# Designing a minibinder against the Pancrustacea cyclin-dependent kinase 5 activator

Target sequence: MGTGTRASTSELLKCLGMFLHDRCRKLRDFQAGDAVMWLRAVDRSLLLQGWQDVAFINPANVVFVYMLVRELVDGEETKEAELQAAVLTCLYLSYSYMGNEISYPLKPFLVEDSKDKFWDRCLLIVNRLSSNMLRINAEPGFFTEIFTELKACGMNTSANAGGNLPCGAA

Starting binder sequence: HVEQIEKFLNWILEHIKSEGYSKELARHLKAAYFLLKNMLEDENVSEEDAKKIKELIEIVEKEFEEMRKQ

Every structure and binding effect described here is a computational prediction, not a measurement.

## Mutant 1: W11→N

Problem. After W11→N in its first helix, how well is the binder predicted to bind?

Solution. Probably less well than before. Binder W11 lies against target S130 and L134, whereas the small, polar asparagine only grazes S130. Losing the ring's cover over nonpolar L134 is the likely cost. The starting binder remains the working design.

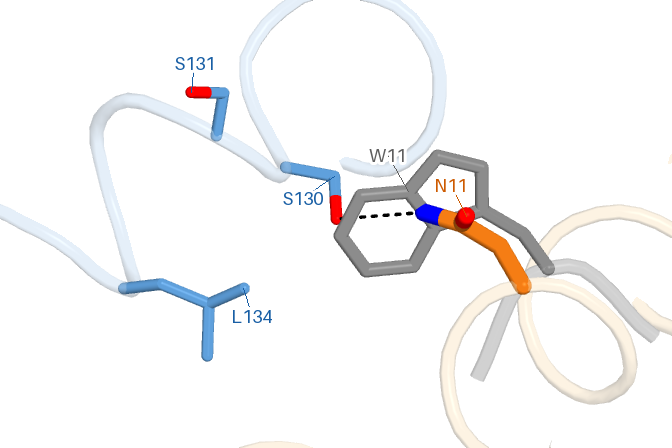
Binder replacement W11→N near target S130, S131 and L134, with the old side chain gray, the new one orange and target residues blue. These views use one predicted model apiece and draw its polar contacts as dashes; the text goes by what most predictions agree on, which may be fewer bonds.

## Mutant 2: L35→F

Problem. Does L35→F, in the binder's second helix, sacrifice predicted binding strength?

Solution. Yes, a great deal of it. Leucine sits among target Y92, L93, W119 and C122. Phenylalanine keeps these neighbours and reaches target V126, but binder D42 loses its hydrogen bond to target W119. The larger ring may fit awkwardly in this version of the interface. L35 stays.

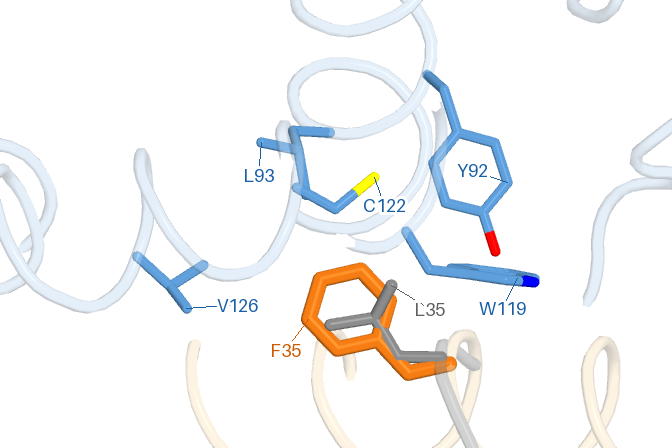
L35→F among target Y92, L93, W119, C122 and V126.

## Mutant 3: L35→T

Problem. Does L35→T make the binder bind the target better in the model?

Solution. No, it is predicted to bind far worse, and no reliable bound arrangement emerges. Threonine is shorter and more polar than leucine, so it plausibly cannot fill the hydrophobic pocket around target Y92 and W119. L35 stays.

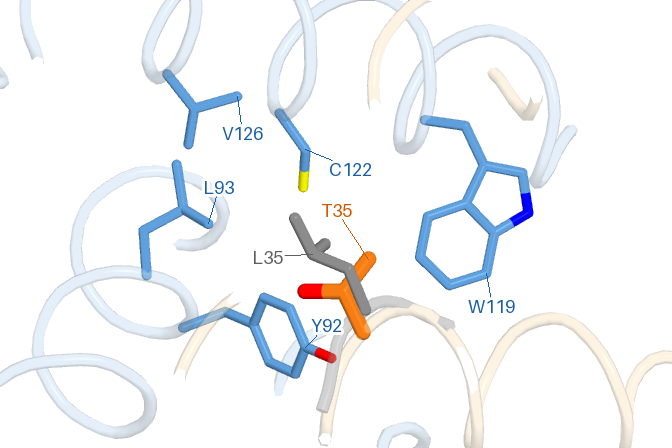
L35→T laid onto the earlier design's pose, with target Y92, L93, W119, C122 and V126.

## Mutant 4: M39→L

Problem. Is the M39→L mutant a stronger predicted binder than the working design?

Solution. No, weaker. Both side chains rest against target W119 from the binder's second helix, so the contacts do not explain the drop. Flexible methionine may simply follow the ring better than branched leucine. M39 stays.

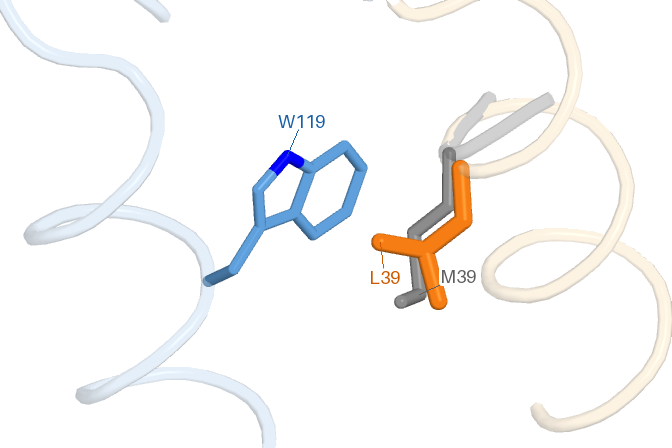
M39→L beside target W119.

## Mutant 5: A31→V

Problem. Is A31→V expected to make the binder stick better to the target?

Solution. Yes, predicted binding improves. Valine meets the same target residues as alanine, S96 and Y97, and its extra carbons probably fill the space under the second helix more snugly. Elsewhere, binder K7 and F8 pick up target N127, while binder E24 gains a hydrogen bond to target Y97 and binder H28 loses one. V31 enters the working design.

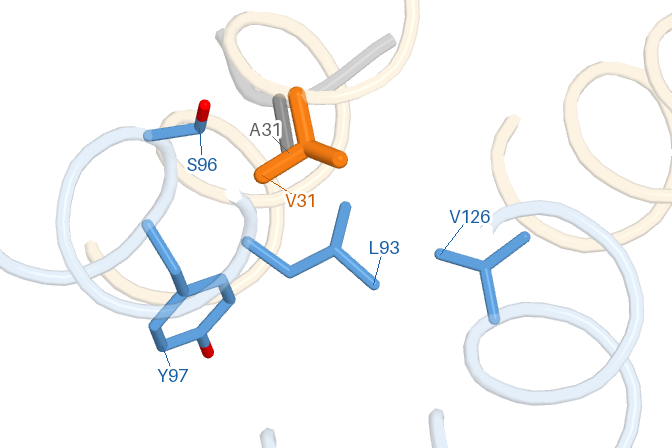
A31→V near target L93, S96, Y97 and V126.

## Mutant 6: N38→H

Problem. After N38→H, late in the second helix, how well is the binder expected to bind?

Solution. Probably better than before. Asparagine hydrogen-bonds to target Y92 and touches target W119. Histidine preserves both interactions, lies against target Y92 and L106, and adds a hydrogen bond to the backbone of target Y104. A polar ring seems well suited to a site offering both aromatic surface and an available loop backbone. Although the recent contacts with target N127 disappear, H38 is carried forward.

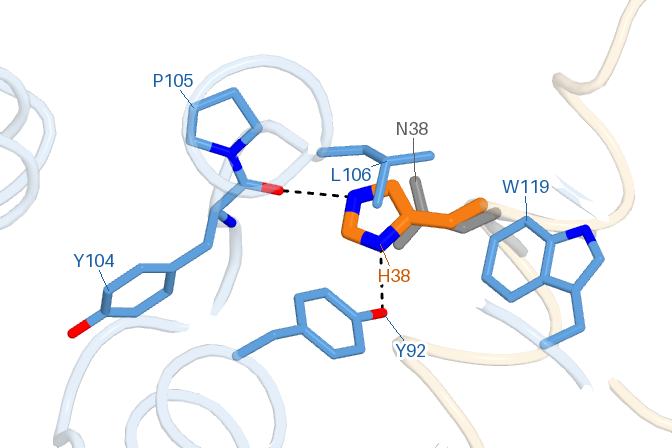
N38→H with target Y92, Y104, P105, L106 and W119.

## Mutant 7: L35→F

Problem. With V31 and H38 in place, does L35→F sacrifice predicted strength?

Solution. No, strength is roughly preserved. Phenylalanine adds target L93 and V126 to leucine's current partners, Y92, W119 and C122, while binder I5 and D42 slip away from target L123 and K115, respectively. The same replacement is very costly in mutant 2, so tolerance for the ring apparently depends on the surrounding residues. With no clear gain, L35 stays.

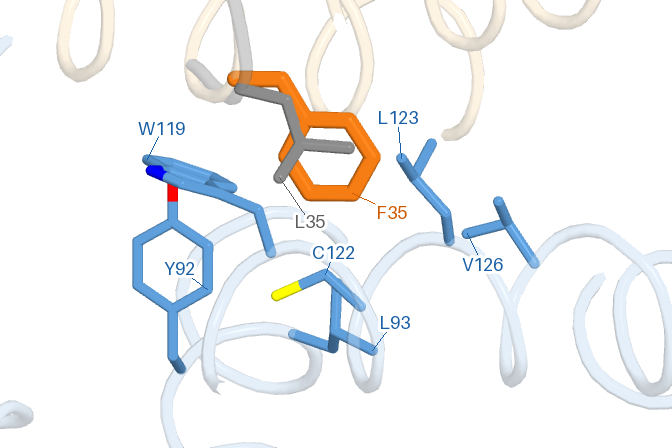
L35→F among target Y92, L93, W119, C122, L123 and V126.

## Mutant 8: H15→R, H28→Q and F34→M

Problem. Do H15→R, H28→Q and F34→M together make the modelled binder bind better?

Solution. Yes, predicted binding goes up. In the first helix, R15 brushes target S131 and L134, where histidine has no lasting contact. In the second, Q28 keeps histidine's contacts with target Y97, M133 and L134 and its hydrogen bond to the S130 side chain, but not that to the S130 backbone.

M34 retains target S96, S103 and Y104, gives up I102, and trades a backbone hydrogen bond to Y92 for packing against it. Binder K30 and Y33 now cover target I102, and binder R27 bonds to the backbone of target M98. The helix may settle more closely against the target loop, but no single replacement can take the credit. All three join the working design.

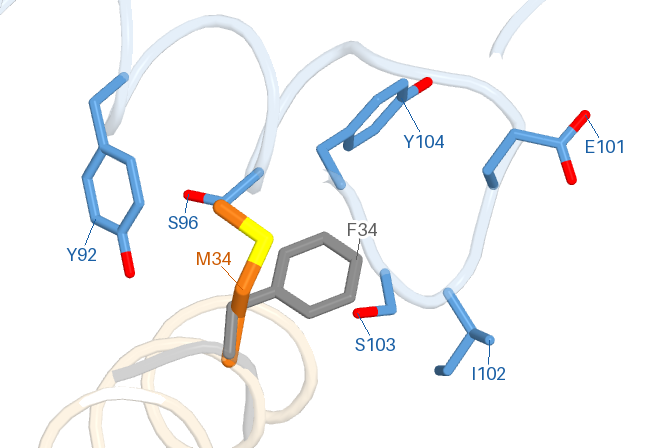
F34→M with target Y92, S96, E101, I102, S103 and Y104.

## Mutant 9: Y33→V

Problem. Is the Y33→V mutant a stronger predicted binder than the working design?

Solution. No, far weaker. Binder Y33 lies against I102 in the target loop, which valine hardly reaches. Farther away, binder H1 loses its packing against target D116 and W119. The lost hydrophobic cover is a likely cause, and valine's poorer fit to helical structure may contribute. Y33 stays.

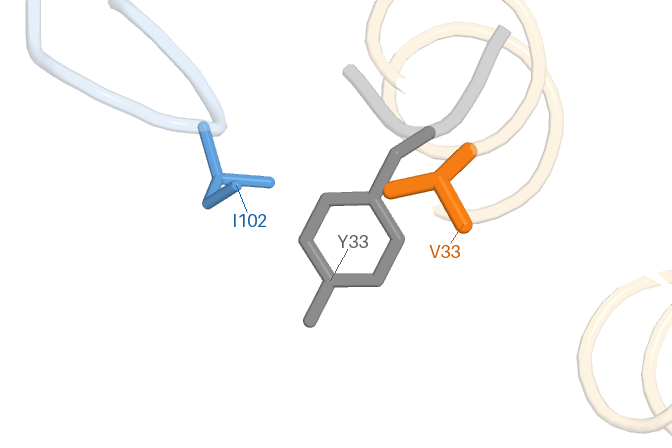
Y33→V beside target I102.

## Mutant 10: Q4→E, F8→M and R27→K

Problem. Are Q4→E, F8→M and R27→K together expected to help the binder stick?

Solution. No, predicted binding stays roughly where it is. In the first helix, E4 still touches target L123 and M8 still touches target V126. In the second, K27 keeps arginine's packing against target Y97 but loses its hydrogen bonds to the backbone of target Y97 and M98. The retained packing may be enough, although opposing effects could cancel. None is adopted.

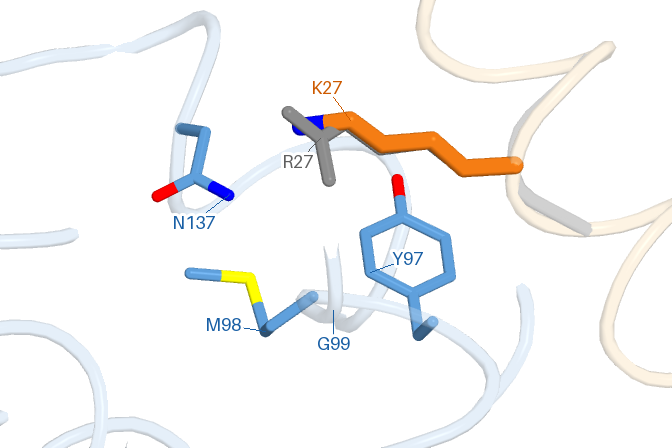
R27→K near target Y97, M98, G99 and N137.

## Mutant 11: Q28→M

Problem. After Q28→M, how well is the binder predicted to bind?

Solution. Probably about as well as before. Methionine cannot reproduce glutamine's hydrogen bond to target S130, but it rests against that residue as well as target Y97, M133 and L134. Binder R27 also loses its bonds to the target backbone. In this largely nonpolar site, packing may compensate for lost hydrogen bonding. Q28 stays.

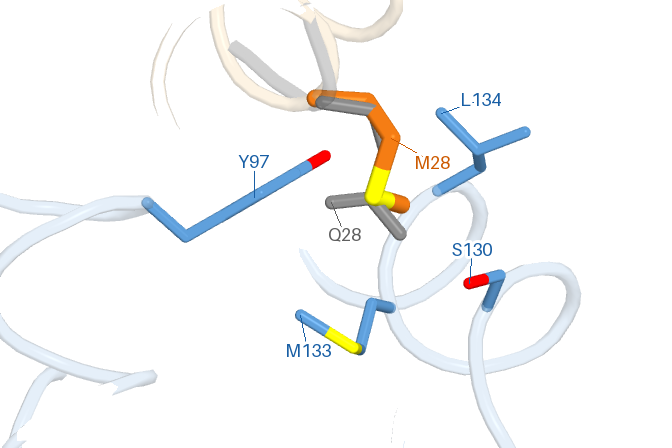
Q28→M with target Y97, S130, M133 and L134.

## Mutant 12: F8→T, R27→V and L35→Y

Problem. Do F8→T, R27→V and L35→Y together sacrifice predicted strength?

Solution. Yes, severely, and the binder docks differently. Position 8 moves from target V126 to I102, and position 27 from target Y97 and M98 to W119, C122 and L123. Y35 leaves leucine's pocket and merely skims target Y97. A hydroxyl may be hard to bury in that pocket, but the blame cannot be assigned to one replacement. All are discarded.

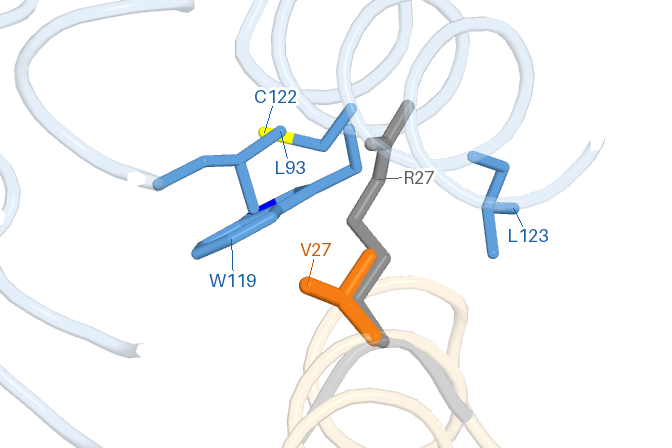
R27→V with the old binder laid onto the new pose, near target L93, W119, C122 and L123.

## Mutant 13: R15→N

Problem. Does R15→N make the binder bind better in the model?

Solution. No, predicted binding stays about the same. Arginine only brushes target S131 and L134, and asparagine makes no lasting contact. Position 15 appears peripheral, which suggests that the gain in mutant 8 owes more to the other replacements. R15 stays.

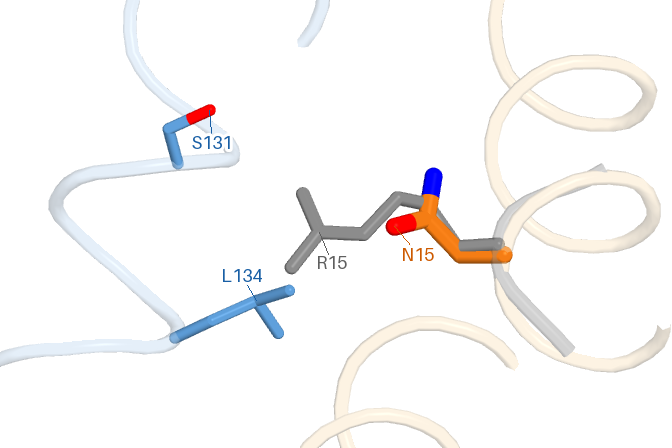
R15→N near target S131 and L134.

## Mutant 14: E24→R

Problem. Is the E24→R mutant a stronger predicted binder than the working design?

Solution. No, much weaker. At the start of the second helix, arginine touches target L134 and A138 just as glutamate does. Elsewhere, binder H1, Q28 and H38 lose contact with target W119, M133 and L106, respectively. The reversed charge is a suspect, but the local contacts do not show why it would matter. E24 stays.

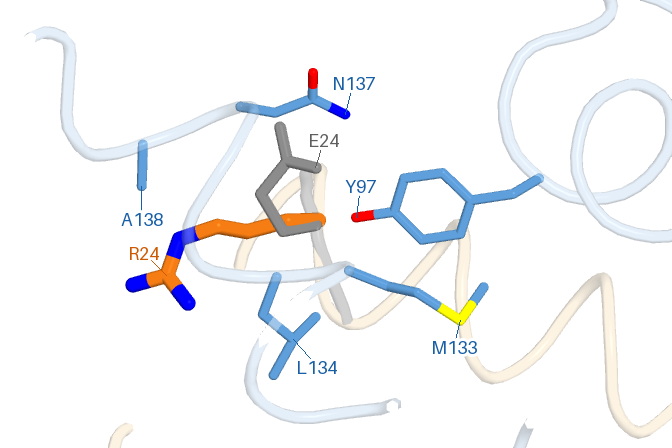
E24→R near target Y97, M133, L134, N137 and A138.

## Mutant 15: E24→K

Problem. Is E24→K expected to make the binder stick better to the target?

Solution. No, predicted binding becomes much worse. Lysine keeps target L134 but loses A138. That loss cannot be the shared explanation, because arginine retains A138 and also fares badly. Positive charge is the common feature, and it may be unfavorable near the start of a helix, where acidic residues are generally stabilizing. E24 stays.

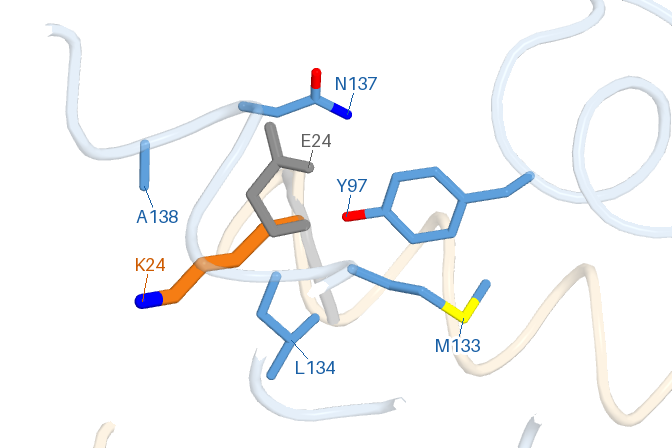
E24→K near target Y97, M133, L134, N137 and A138.

## Mutant 16: L35→K

Problem. After L35→K, how well is the binder predicted to bind?

Solution. Probably far less well, and the model cannot place it on the target with confidence. Leucine nestles against target Y92, W119 and C122. Lysine would bring a charge into that hydrophobic pocket, presumably at a steep cost in lost contact with water. L35 stays.

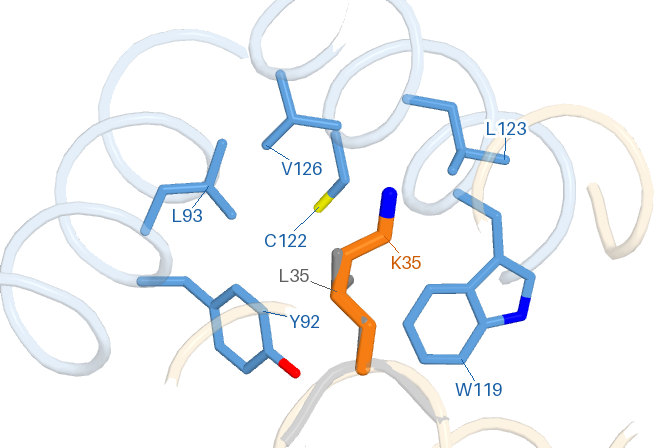
L35→K laid onto the earlier design's pose, with target Y92, L93, W119, C122, L123 and V126.

## Mutant 17: R27→N

Problem. Does R27→N sacrifice predicted binding strength?

Solution. No, strength is about preserved. Asparagine still rests against target Y97 but lacks arginine's hydrogen bonds to the backbone of target Y97 and M98. As with lysine in mutant 10, those bonds seem dispensable, perhaps because water can replace them. R27 stays.

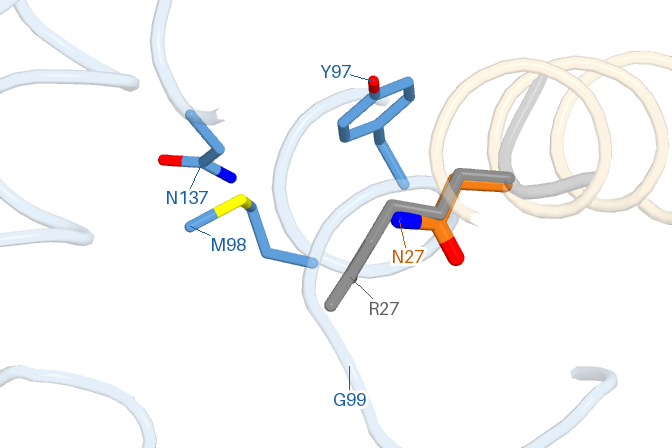
R27→N near target Y97, M98, G99 and N137.

## Mutant 18: H1→F, F8→I and E24→I

Problem. Do H1→F, F8→I and E24→I together make the modelled binder bind better?

Solution. No, it is predicted to bind far worse, with no dependable docking position. At the binder's tip, H1 hydrogen-bonds to target D120 and the D116 backbone, polar partners that a phenylalanine side chain cannot satisfy. The isoleucines replace F8's ring at target V126 and E24's acidic group near target L134 and A138. Any of these could contribute, and none is kept.

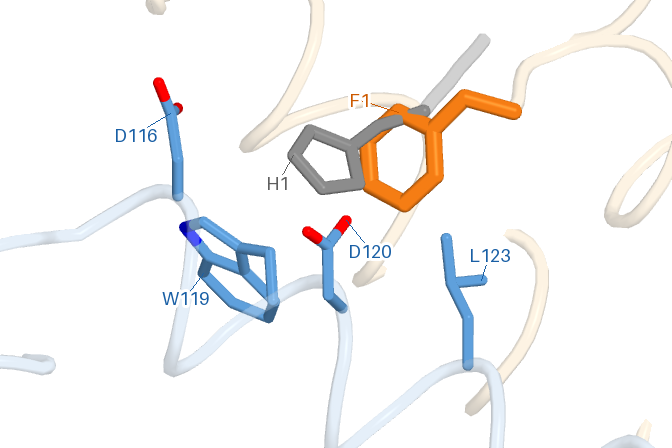
H1→F near target D116, W119, D120 and L123.

## Mutant 19: Y33→F

Problem. Is the Y33→F mutant a stronger predicted binder than the working design?

Solution. No, about equivalent. Phenylalanine covers target I102 as tyrosine does. Alongside the valine result, this suggests that the ring's reach matters and the hydroxyl adds little. Y33 stays.

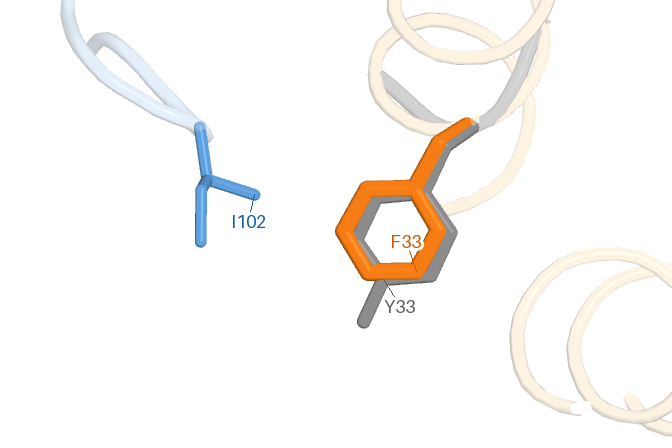
Y33→F beside target I102.

## What the target wants from a binder

The best design is mutant 8, which carries H15→R, H28→Q, A31→V, F34→M and N38→H. It is predicted to bind far better than the starting binder, with a confidently modelled interface.

Final binder sequence: HVEQIEKFLNWILERIKSEGYSKELARQLKVAYMLLKHMLEDENVSEEDAKKIKELIEIVEKEFEEMRKQ

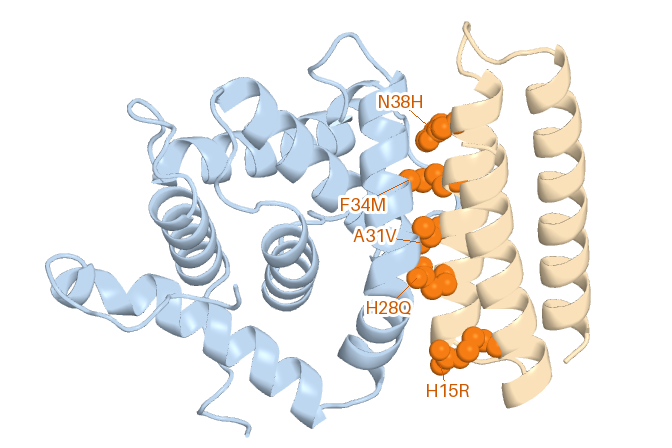
The final complex, with the target pale blue, the binder pale orange and side chains that differ from the start as orange spheres.

The predictions favor an interface carried mainly by the binder's second helix. Position 35 needs a hydrophobic side chain against target Y92, W119 and C122, with leucine the dependable choice and phenylalanine tolerated only in a later background. Valine outperforms alanine at 31 against target S96 and Y97. Histidine at 38 combines packing with hydrogen bonds to target Y92 and the Y104 backbone, and methionine is preferred to leucine at 39 against target W119.

Around this core, the predictions favor an aromatic ring at binder position 33 over target I102, tryptophan at 11 over target L134, and glutamate at 24. Glutamine and methionine both serve at 28, while methionine at 34 is supported only as part of a combination. Binder positions 15 and 27 tolerate other polar residues.

The predictions argue against polar or charged side chains at 35, positive charge at 24, and shrinking the rings at 11 or 33 to small side chains.